# Reading a Nanobody Interface on a YrhK Domain-Containing Protein

A helical glutamate, surrounded by arginine and tyrosine side chains from our nanobody, lies at the heart of this site. It belongs to our target, a YrhK domain-containing protein from Paenibacillus. All structures and effects here come from computation, not from experiment.

Target sequence: MKVYNKHYIKACESFLYMTTDDIIARQLRSENRLLVNEYLVKIGTLVFMGAFFLTSNLVVPSELSFIRWSLSEIIIYIGLLYFASRSSKRCRAFSDAAEIMLQFDTEEARRTYFDEKLRHQL

Starting nanobody: QVQLVESGGALVQPGGSLRLSCAASGFFDINFRIRWYRQAPGKEREWVAYISRAGDRTSYEDSVKGRFTISRDDARNTVYLQMNSLKPEDTAVYYCAKPERRRGGKYYLSWGQGTQVTVSS

Predicted starting complex, target first:
Amino acid sequence: MKVYNKHYIKACESFLYMTTDDIIARQLRSENRLLVNEYLVKIGTLVFMGAFFLTSNLVVPSELSFIRWSLSEIIIYIGLLYFASRSSKRCRAFSDAAEIMLQFDTEEARRTYFDEKLRHQL
Amino acid sequence: QVQLVESGGALVQPGGSLRLSCAASGFFDINFRIRWYRQAPGKEREWVAYISRAGDRTSYEDSVKGRFTISRDDARNTVYLQMNSLKPEDTAVYYCAKPERRRGGKYYLSWGQGTQVTVSS
């Protein structure tokens, strides 16, 4: 028996109370967030590389200034990666859950599927 | 209005391979995703495969993992489902679907006509 991701099960559960319109809209929001997160990381990586190059080569008047700027740049970049990673994991789970729940036309069919396949893994 | 046309369904022997196509006519909305479902006689429709907008993430129903591959060709507005190692239980009408928005702002799934895949021993 497959063990599902906690986020996936929770997403499926939340869709039990939504219309087909709401499920599709939620899925589209999640997919758009995934795209935004992808670009955020790519652009953020280029910005970080540029900022670190400037700190290392052009802008630093002292060793203390270098340490302060370098740590700030690293902390901000790690924060970006962490945020994007967490956001993307949740959004992928919602998108995958929506695919499964959209195979059913009615809320009753979705509840039956969830009760049979997923509820015992909560 | 975008129409979805499935093609490539055929009768094949167990262990055979088949490639299904889902062509979108009209304006292709890059923000919408095409996914595959199937419905066997007397059974409920089940999800088969999904491909992300960028094509970099795919997802499959467990019984088809490793056998089916979904891909997309944005230049032709077409999504493919490569089915290998076919089994009799894969016999179904295969549909592709995309989300559409009605006048008034509500979403629904727009389905193609379906293509019959039969795996016969």

Numbering runs sequentially along each chain, which makes that glutamate Glu31. Each step applies its changes to the running best nanobody.

## 1. Asp56→Lys + Pro99→Phe

Asp56 in CDR2 lies near the target's like-charged Glu38, while Pro99 in CDR3 grazes target Ile24 and Leu28. Does changing both cost us predicted binding?

Yes, and the start stays. Lys56 removes the repulsion and Phe99 rests against target Ile24 and Leu102, but binder Arg35 and Tyr37 lose hydrogen bonds. The bulky ring may nudge the interface out of register, though neither change is tested alone.

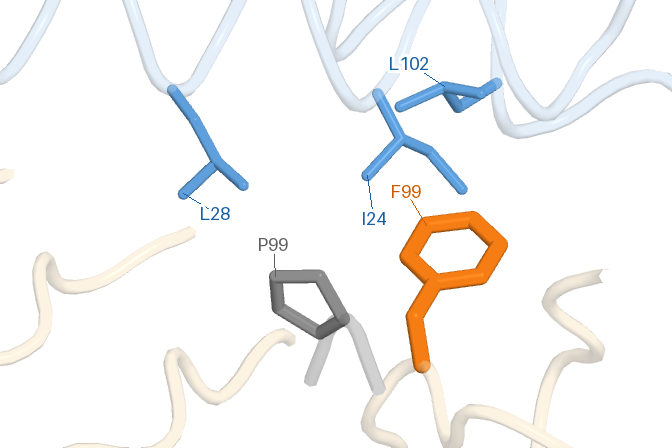
Pro99→Phe near target Ile24, Leu28 and Leu102, with the old side chain gray, the new one orange and target residues blue. Throughout, dashed lines are the polar contacts of just the one model drawn; the text counts only contacts that most of the models share.

## 2. Tyr107→His + Leu109→Val

In CDR3, Tyr107 covers target Ile24, Ala25 and Leu28, its backbone hydrogen-bonded to Asp21. Leu109 meets target Ile24 and Leu102. What does this pair of changes do to the interaction?

It loosens the modelled interaction drastically and is dropped. No reliable pose emerges, so we can only infer that two smaller side chains leave this hydrophobic patch poorly covered.

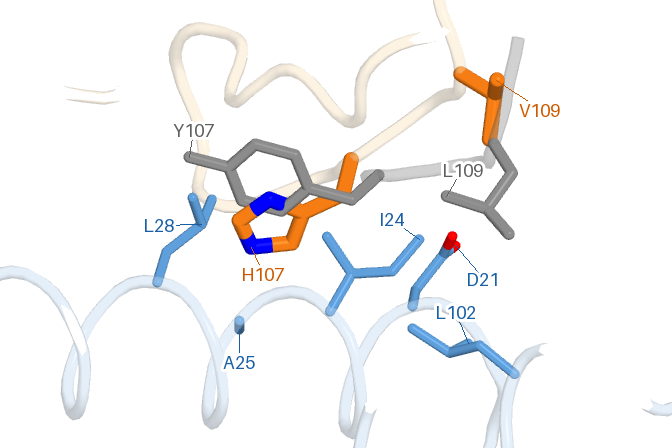
Tyr107→His + Leu109→Val with target Asp21, Ile24, Ala25, Leu28 and Leu102.

## 3. Phe32→Tyr + Asp56→Asn

Phe32 in CDR1 has no lasting target contact, and Asp56 still faces target Glu38. This variant and the running best are predicted to bind about equally: true or false?

False; the variant is predicted to bind better and becomes the running best. Tyr32 also lacks a steady contact, while neutral Asn56 just brushes Glu38. Relief from charge repulsion is the likely reason.

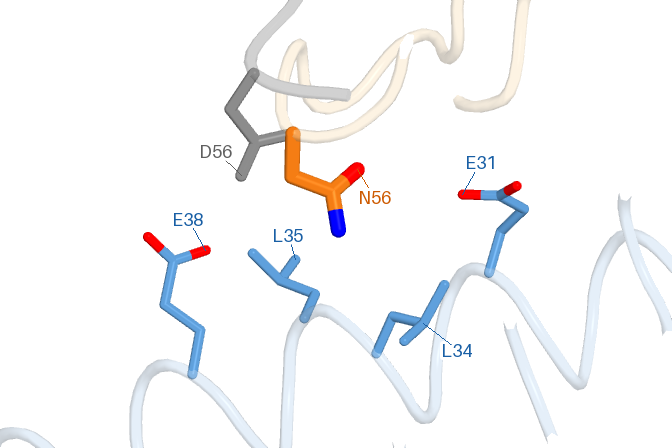
Asp56→Asn near target Leu35 and Glu38, with the old binder laid onto the new pose.

## 4. Ile34→Met + Ser52→Ala

Binder Ile34 does not consistently reach the target, and Ser52 only skims target Glu31. With both replaced, would we expect a poorer binder?

No, it is predicted to be about as good, and the running best stands. Neither new residue engages further. Binder Arg33 gains salt bridges to target Glu31 and Glu99, while Trp47 and Tyr50 of the binder lose hydrogen bonds, so gains and losses may cancel.

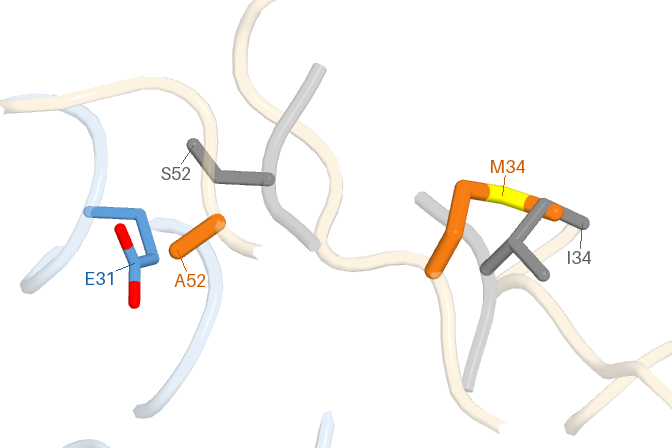
Ile34→Met + Ser52→Ala with target Glu31.

## 5. Ser52→Asn + Tyr107→Arg

Ser52 sits at the fringe of target Glu31, and Tyr107 lies across the Ile24 patch. Do these changes cost us anything?

No, predicted binding holds, though the pair is not adopted. Asn52 stays peripheral. Arg107 gives up target Leu28 but keeps Ile24, Ala25 and the backbone hydrogen bond, adding a salt bridge to Asp21. Its long aliphatic stem and charged tip apparently substitute for the ring.

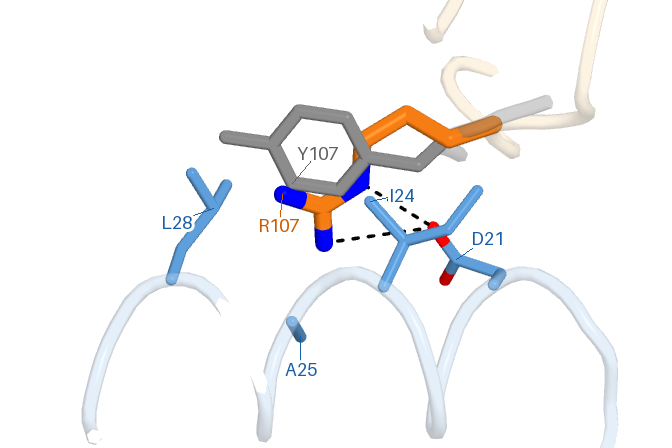
Tyr107→Arg with target Asp21, Ile24, Ala25 and Leu28.

## 6. Arg35→Lys + Tyr50→Lys + Pro99→Trp

Binder Arg35 hydrogen-bonds to target Gln27 and forms a salt bridge with Glu99. Tyr50 lies against target Glu31 and Glu99, hydrogen-bonding to the former, and Pro99 grazes target Ile24. What happens when all three change?

Predicted binding falls sharply, leaving no dependable pose, and we keep the running best. Lysine suits an acidic surface in charge, but offers neither arginine's hydrogen-bond geometry nor tyrosine's flat face. Tryptophan may also crowd the site; we cannot separate these effects.

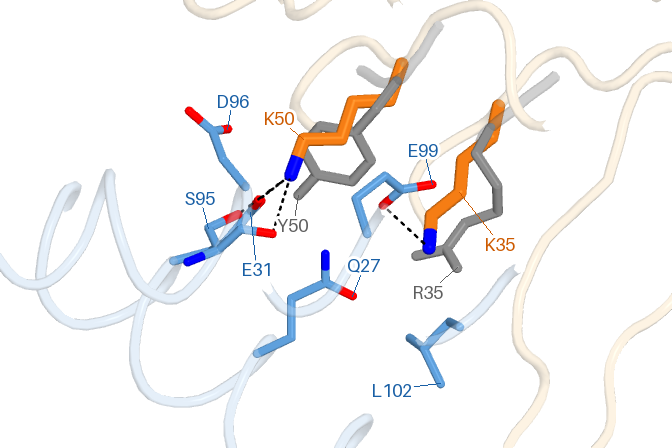
Arg35→Lys + Tyr50→Lys with target Gln27, Glu31 and Glu99.

## 7. Arg33→Trp

Arg33 in CDR1 leans on target Leu28 and Glu31. Is it true that tryptophan here leaves predicted binding about equal?

No; the variant is predicted to bind far worse and is set aside. Without a trustworthy pose we have no contacts to inspect, but a broad, rigid indole may not fit where a flexible arginine does.

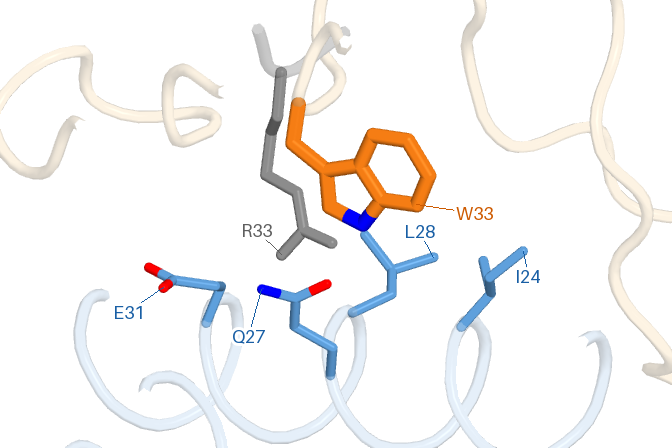
Arg33→Trp with target Ile24, Gln27, Leu28 and Glu31.

## 8. Arg57→Thr + Ser59→Leu

In CDR2, Arg57 lies against target Arg92, and Ser59 hydrogen-bonds to target Asp96. Suppose both changes are present: is a poorer binder expected?

Yes, a much poorer one in the prediction, with no clear placement, so neither is kept. Threonine lacks arginine's reach and charge, and leucine's side chain cannot hydrogen-bond. Either loss could matter beside this polar helix.

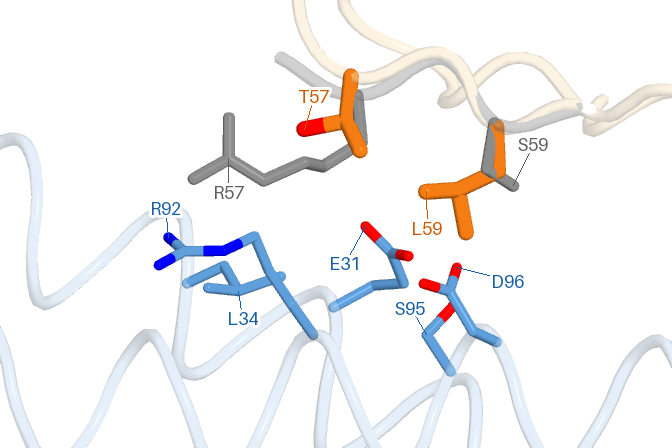
Arg57→Thr + Ser59→Leu near target Glu31, Arg92 and Asp96, with the variant laid onto the earlier design's pose.

## 9. Tyr50→Asn

Tyr50 spans target Glu31 and Glu99 and hydrogen-bonds to Glu31. Is there a price for putting asparagine in its place?

Yes, predicted binding weakens, and tyrosine stays. Asn50 still meets Glu99 but no longer Glu31. New polar contacts from binder Arg33 and Arg53 do not make up the difference, suggesting that the ring's reach between two target helices matters.

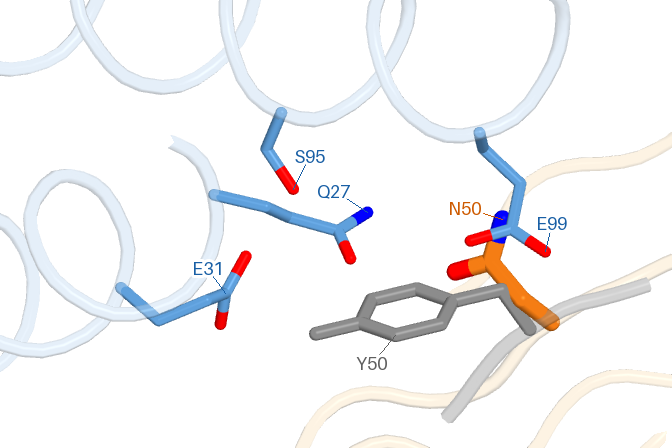
Tyr50→Asn with target Gln27, Glu31, Ser95 and Glu99.

## 10. Ser52→Lys + Asn56→Asp + Pro99→Ile

These three binder residues make only glancing contact with target Glu31, Glu38 and Ile24, respectively. What do the changes do to the interaction?

They are predicted to loosen it and are discarded. Lys52 gains a salt bridge to Glu31, and Ile99 presses on target Ile24 and Leu28. However, Asp56 again opposes Glu38, binder Arg45 loses its hydrogen bond to the target's Gln103 backbone, and binder Leu109 leaves Ile24. Those costs plausibly outweigh the additions.

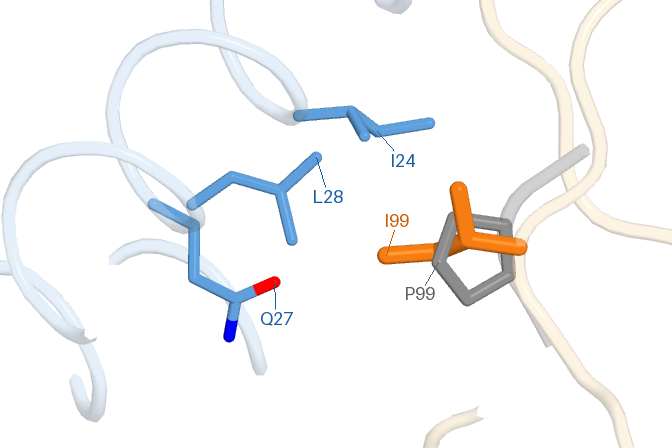
Pro99→Ile with target Ile24, Gln27 and Leu28.

## 11. Arg33→Asn

We return to Arg33, resting on target Leu28 and Glu31. Asparagine makes little difference to computed binding: true or false?

False; computed binding improves, giving us a new running best. Asn33 hardly reaches Leu28, yet binder Tyr37, Tyr50 and Arg57 gain contacts with target Glu99, Gln27 and Glu31, respectively. A compact residue may let its neighbours settle closer, which also fits the tryptophan result.

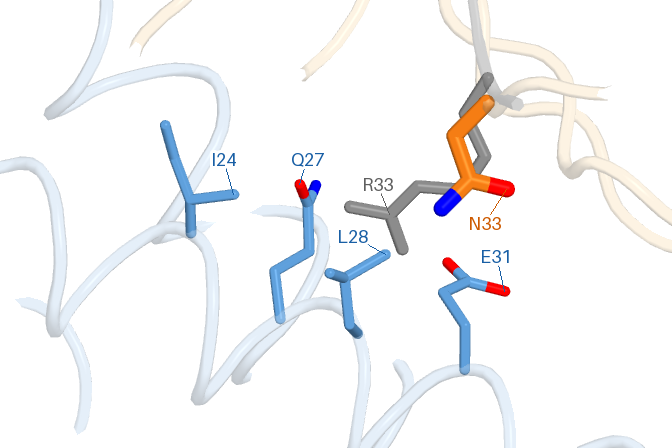
Arg33→Asn with target Ile24, Gln27, Leu28 and Glu31.

## 12. Asn33→Ile + Lys106→Glu + Tyr108→Ile

Asn33 and Tyr108 lightly touch target Leu28 and Ile24, respectively, while Lys106 rests on target Asp21. Would replacing all three make a poorer binder in the model?

Yes, it is predicted to be poorer and is not kept. Ile33 contacts target Leu28 and Glu31, while binder Tyr50 trades packing against Gln27 and Glu31 for hydrogen bonds to target Ser95 and Asp96. Glu106 puts an acid against Asp21. Crowding or unfavorable charge could be responsible; Ile108 remains marginal.

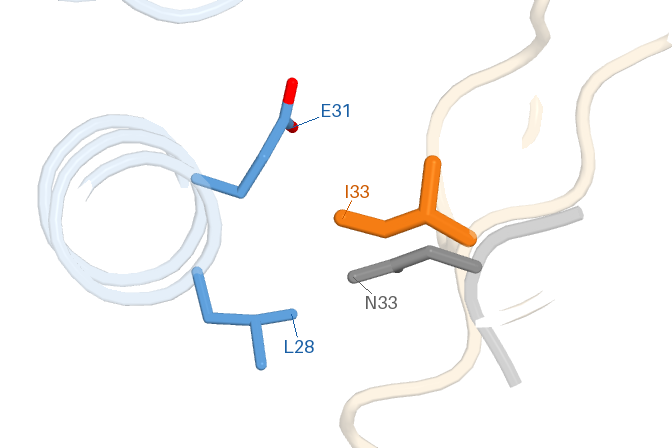
Asn33→Ile with target Leu28 and Glu31.

## 13. Asn56→Asp

In the running best, Asn56 now sits against target Glu38. Does restoring aspartate cost us anything?

Yes, predicted binding drops, so asparagine stays. The two carboxylates lie close, and binder Ala54 loses contact with target Leu35. Because this lone change alters charge while nearly preserving shape, it is our clearest evidence for repulsion here.

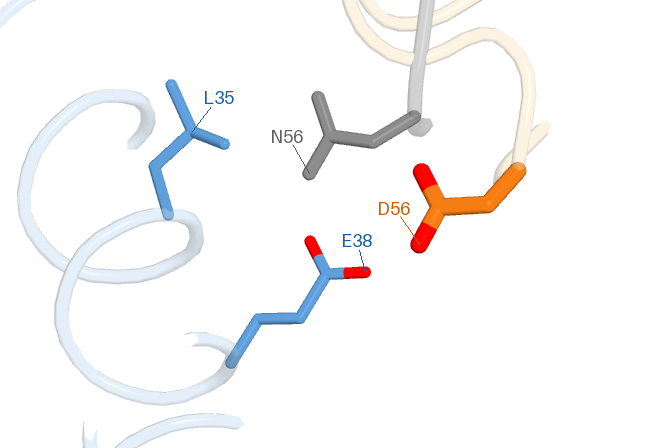
Asn56→Asp with target Leu35 and Glu38.

## 14. Ala54→Glu

Ala54 in CDR2 touches target Leu35. What does glutamate do to the interaction?

Nothing notable; the modelled interaction holds, and the running best is unchanged. Glu54 still rests on Leu35, perhaps using its methylene groups while its charge faces solvent. An added acid in this loop need not carry a penalty.

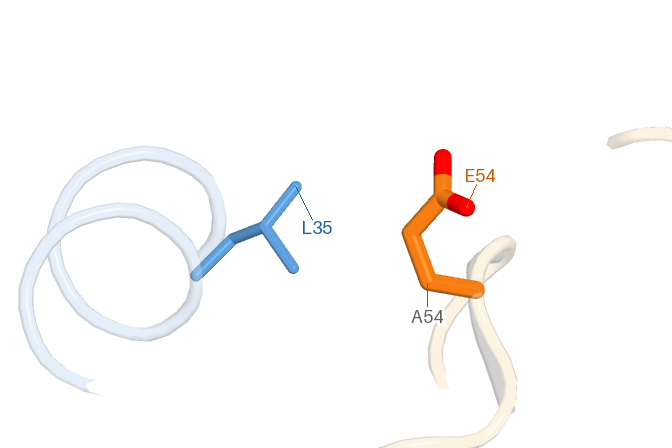
Ala54→Glu with target Leu35.

## 15. Arg57→Gly

Arg57 now forms salt bridges with target Glu31 and Asp96, hydrogen-bonds to Ser95 and lies against Leu34 and Arg92. Can we claim that glycine gives about equal predicted binding?

We cannot; the variant is predicted to bind far worse, finds no convincing pose and is dropped. Removing the side chain probably breaks a link between the target's helices, and glycine may also make the loop floppier.

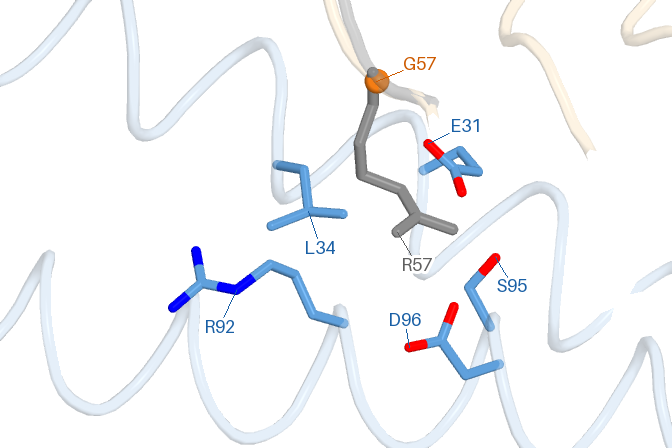
Arg57→Gly near target Glu31, Ser95 and Asp96, with the variant laid onto the earlier design's pose.

## 16. Ser52→Gly + Gly55→Ile + Asn56→Asp

Ser52 skims target Glu31, Gly55 has no stable contact, and Asn56 meets target Glu38. Suppose all three change: should we expect a poorer binder?

No, a better one is predicted, and it becomes the running best. Ile55 lies against Glu38 and hydrogen-bonds to it through the backbone, while Asp56 no longer keeps contact with the target. Binder Arg53 and Ala54 settle onto target Leu35 and Leu34. The loop seems to rearrange, perhaps helped by Gly52, moving the aspartate away from repulsion. No single change can take the credit.

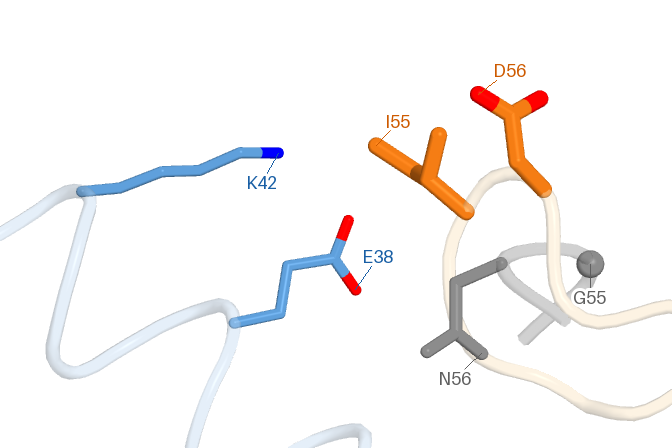
Gly55→Ile + Asn56→Asp near target Glu38 and Lys42, with the old binder laid onto the new pose.

## What does this target want?

The overall best design carries Phe32→Tyr + Arg33→Asn + Ser52→Gly + Gly55→Ile, with position 56 back at aspartate. It is predicted to bind far better than the start, with moderate confidence in the modelled interface.

Final nanobody: QVQLVESGGALVQPGGSLRLSCAASGFFDINYNIRWYRQAPGKEREWVAYIGRAIDRTSYEDSVKGRFTISRDDARNTVYLQMNSLKPEDTAVYYCAKPERRRGGKYYLSWGQGTQVTVSS

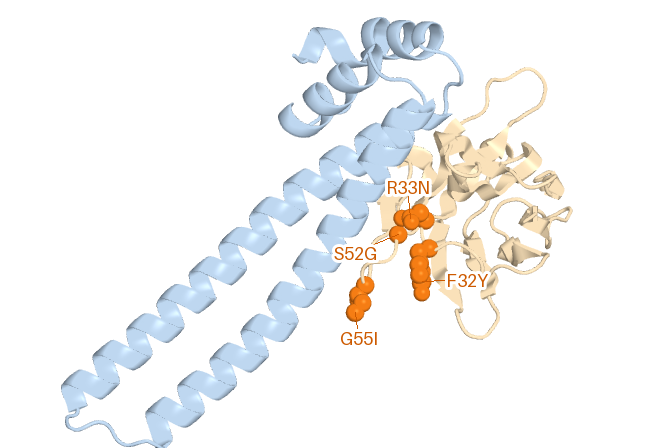
The final complex, with the target pale blue, the binder pale orange and side chains that differ from the start as orange spheres.

At the target's acidic center, the predictions favor long side chains that reach between helices: binder Arg57 joining Glu31 to Asp96, and binder Tyr50 spanning Glu31 and Glu99. Binder Arg35 and Ser59 add polar contacts, though they are changed only in combination. Framework Tyr37, Arg45 and Trp47, never varied, hold the stretch from target Glu99 to Asp105.

Around target Ile24, the predictions favor substantial nonpolar surface from binder positions 107 and 109, with arginine tolerated at 107. They prefer compact asparagine at binder position 33 and, beside target Glu38, either neutral Asn56 or a loop presenting Ile55.

They argue against shortening binder Tyr50 or Arg57, shrinking 107 and 109 together, adding bulk at 33, or leaving an acid close to target Glu38. Larger replacements for binder Pro99 also deserve caution, since each appears in a variant predicted to be weaker, although none is tested alone.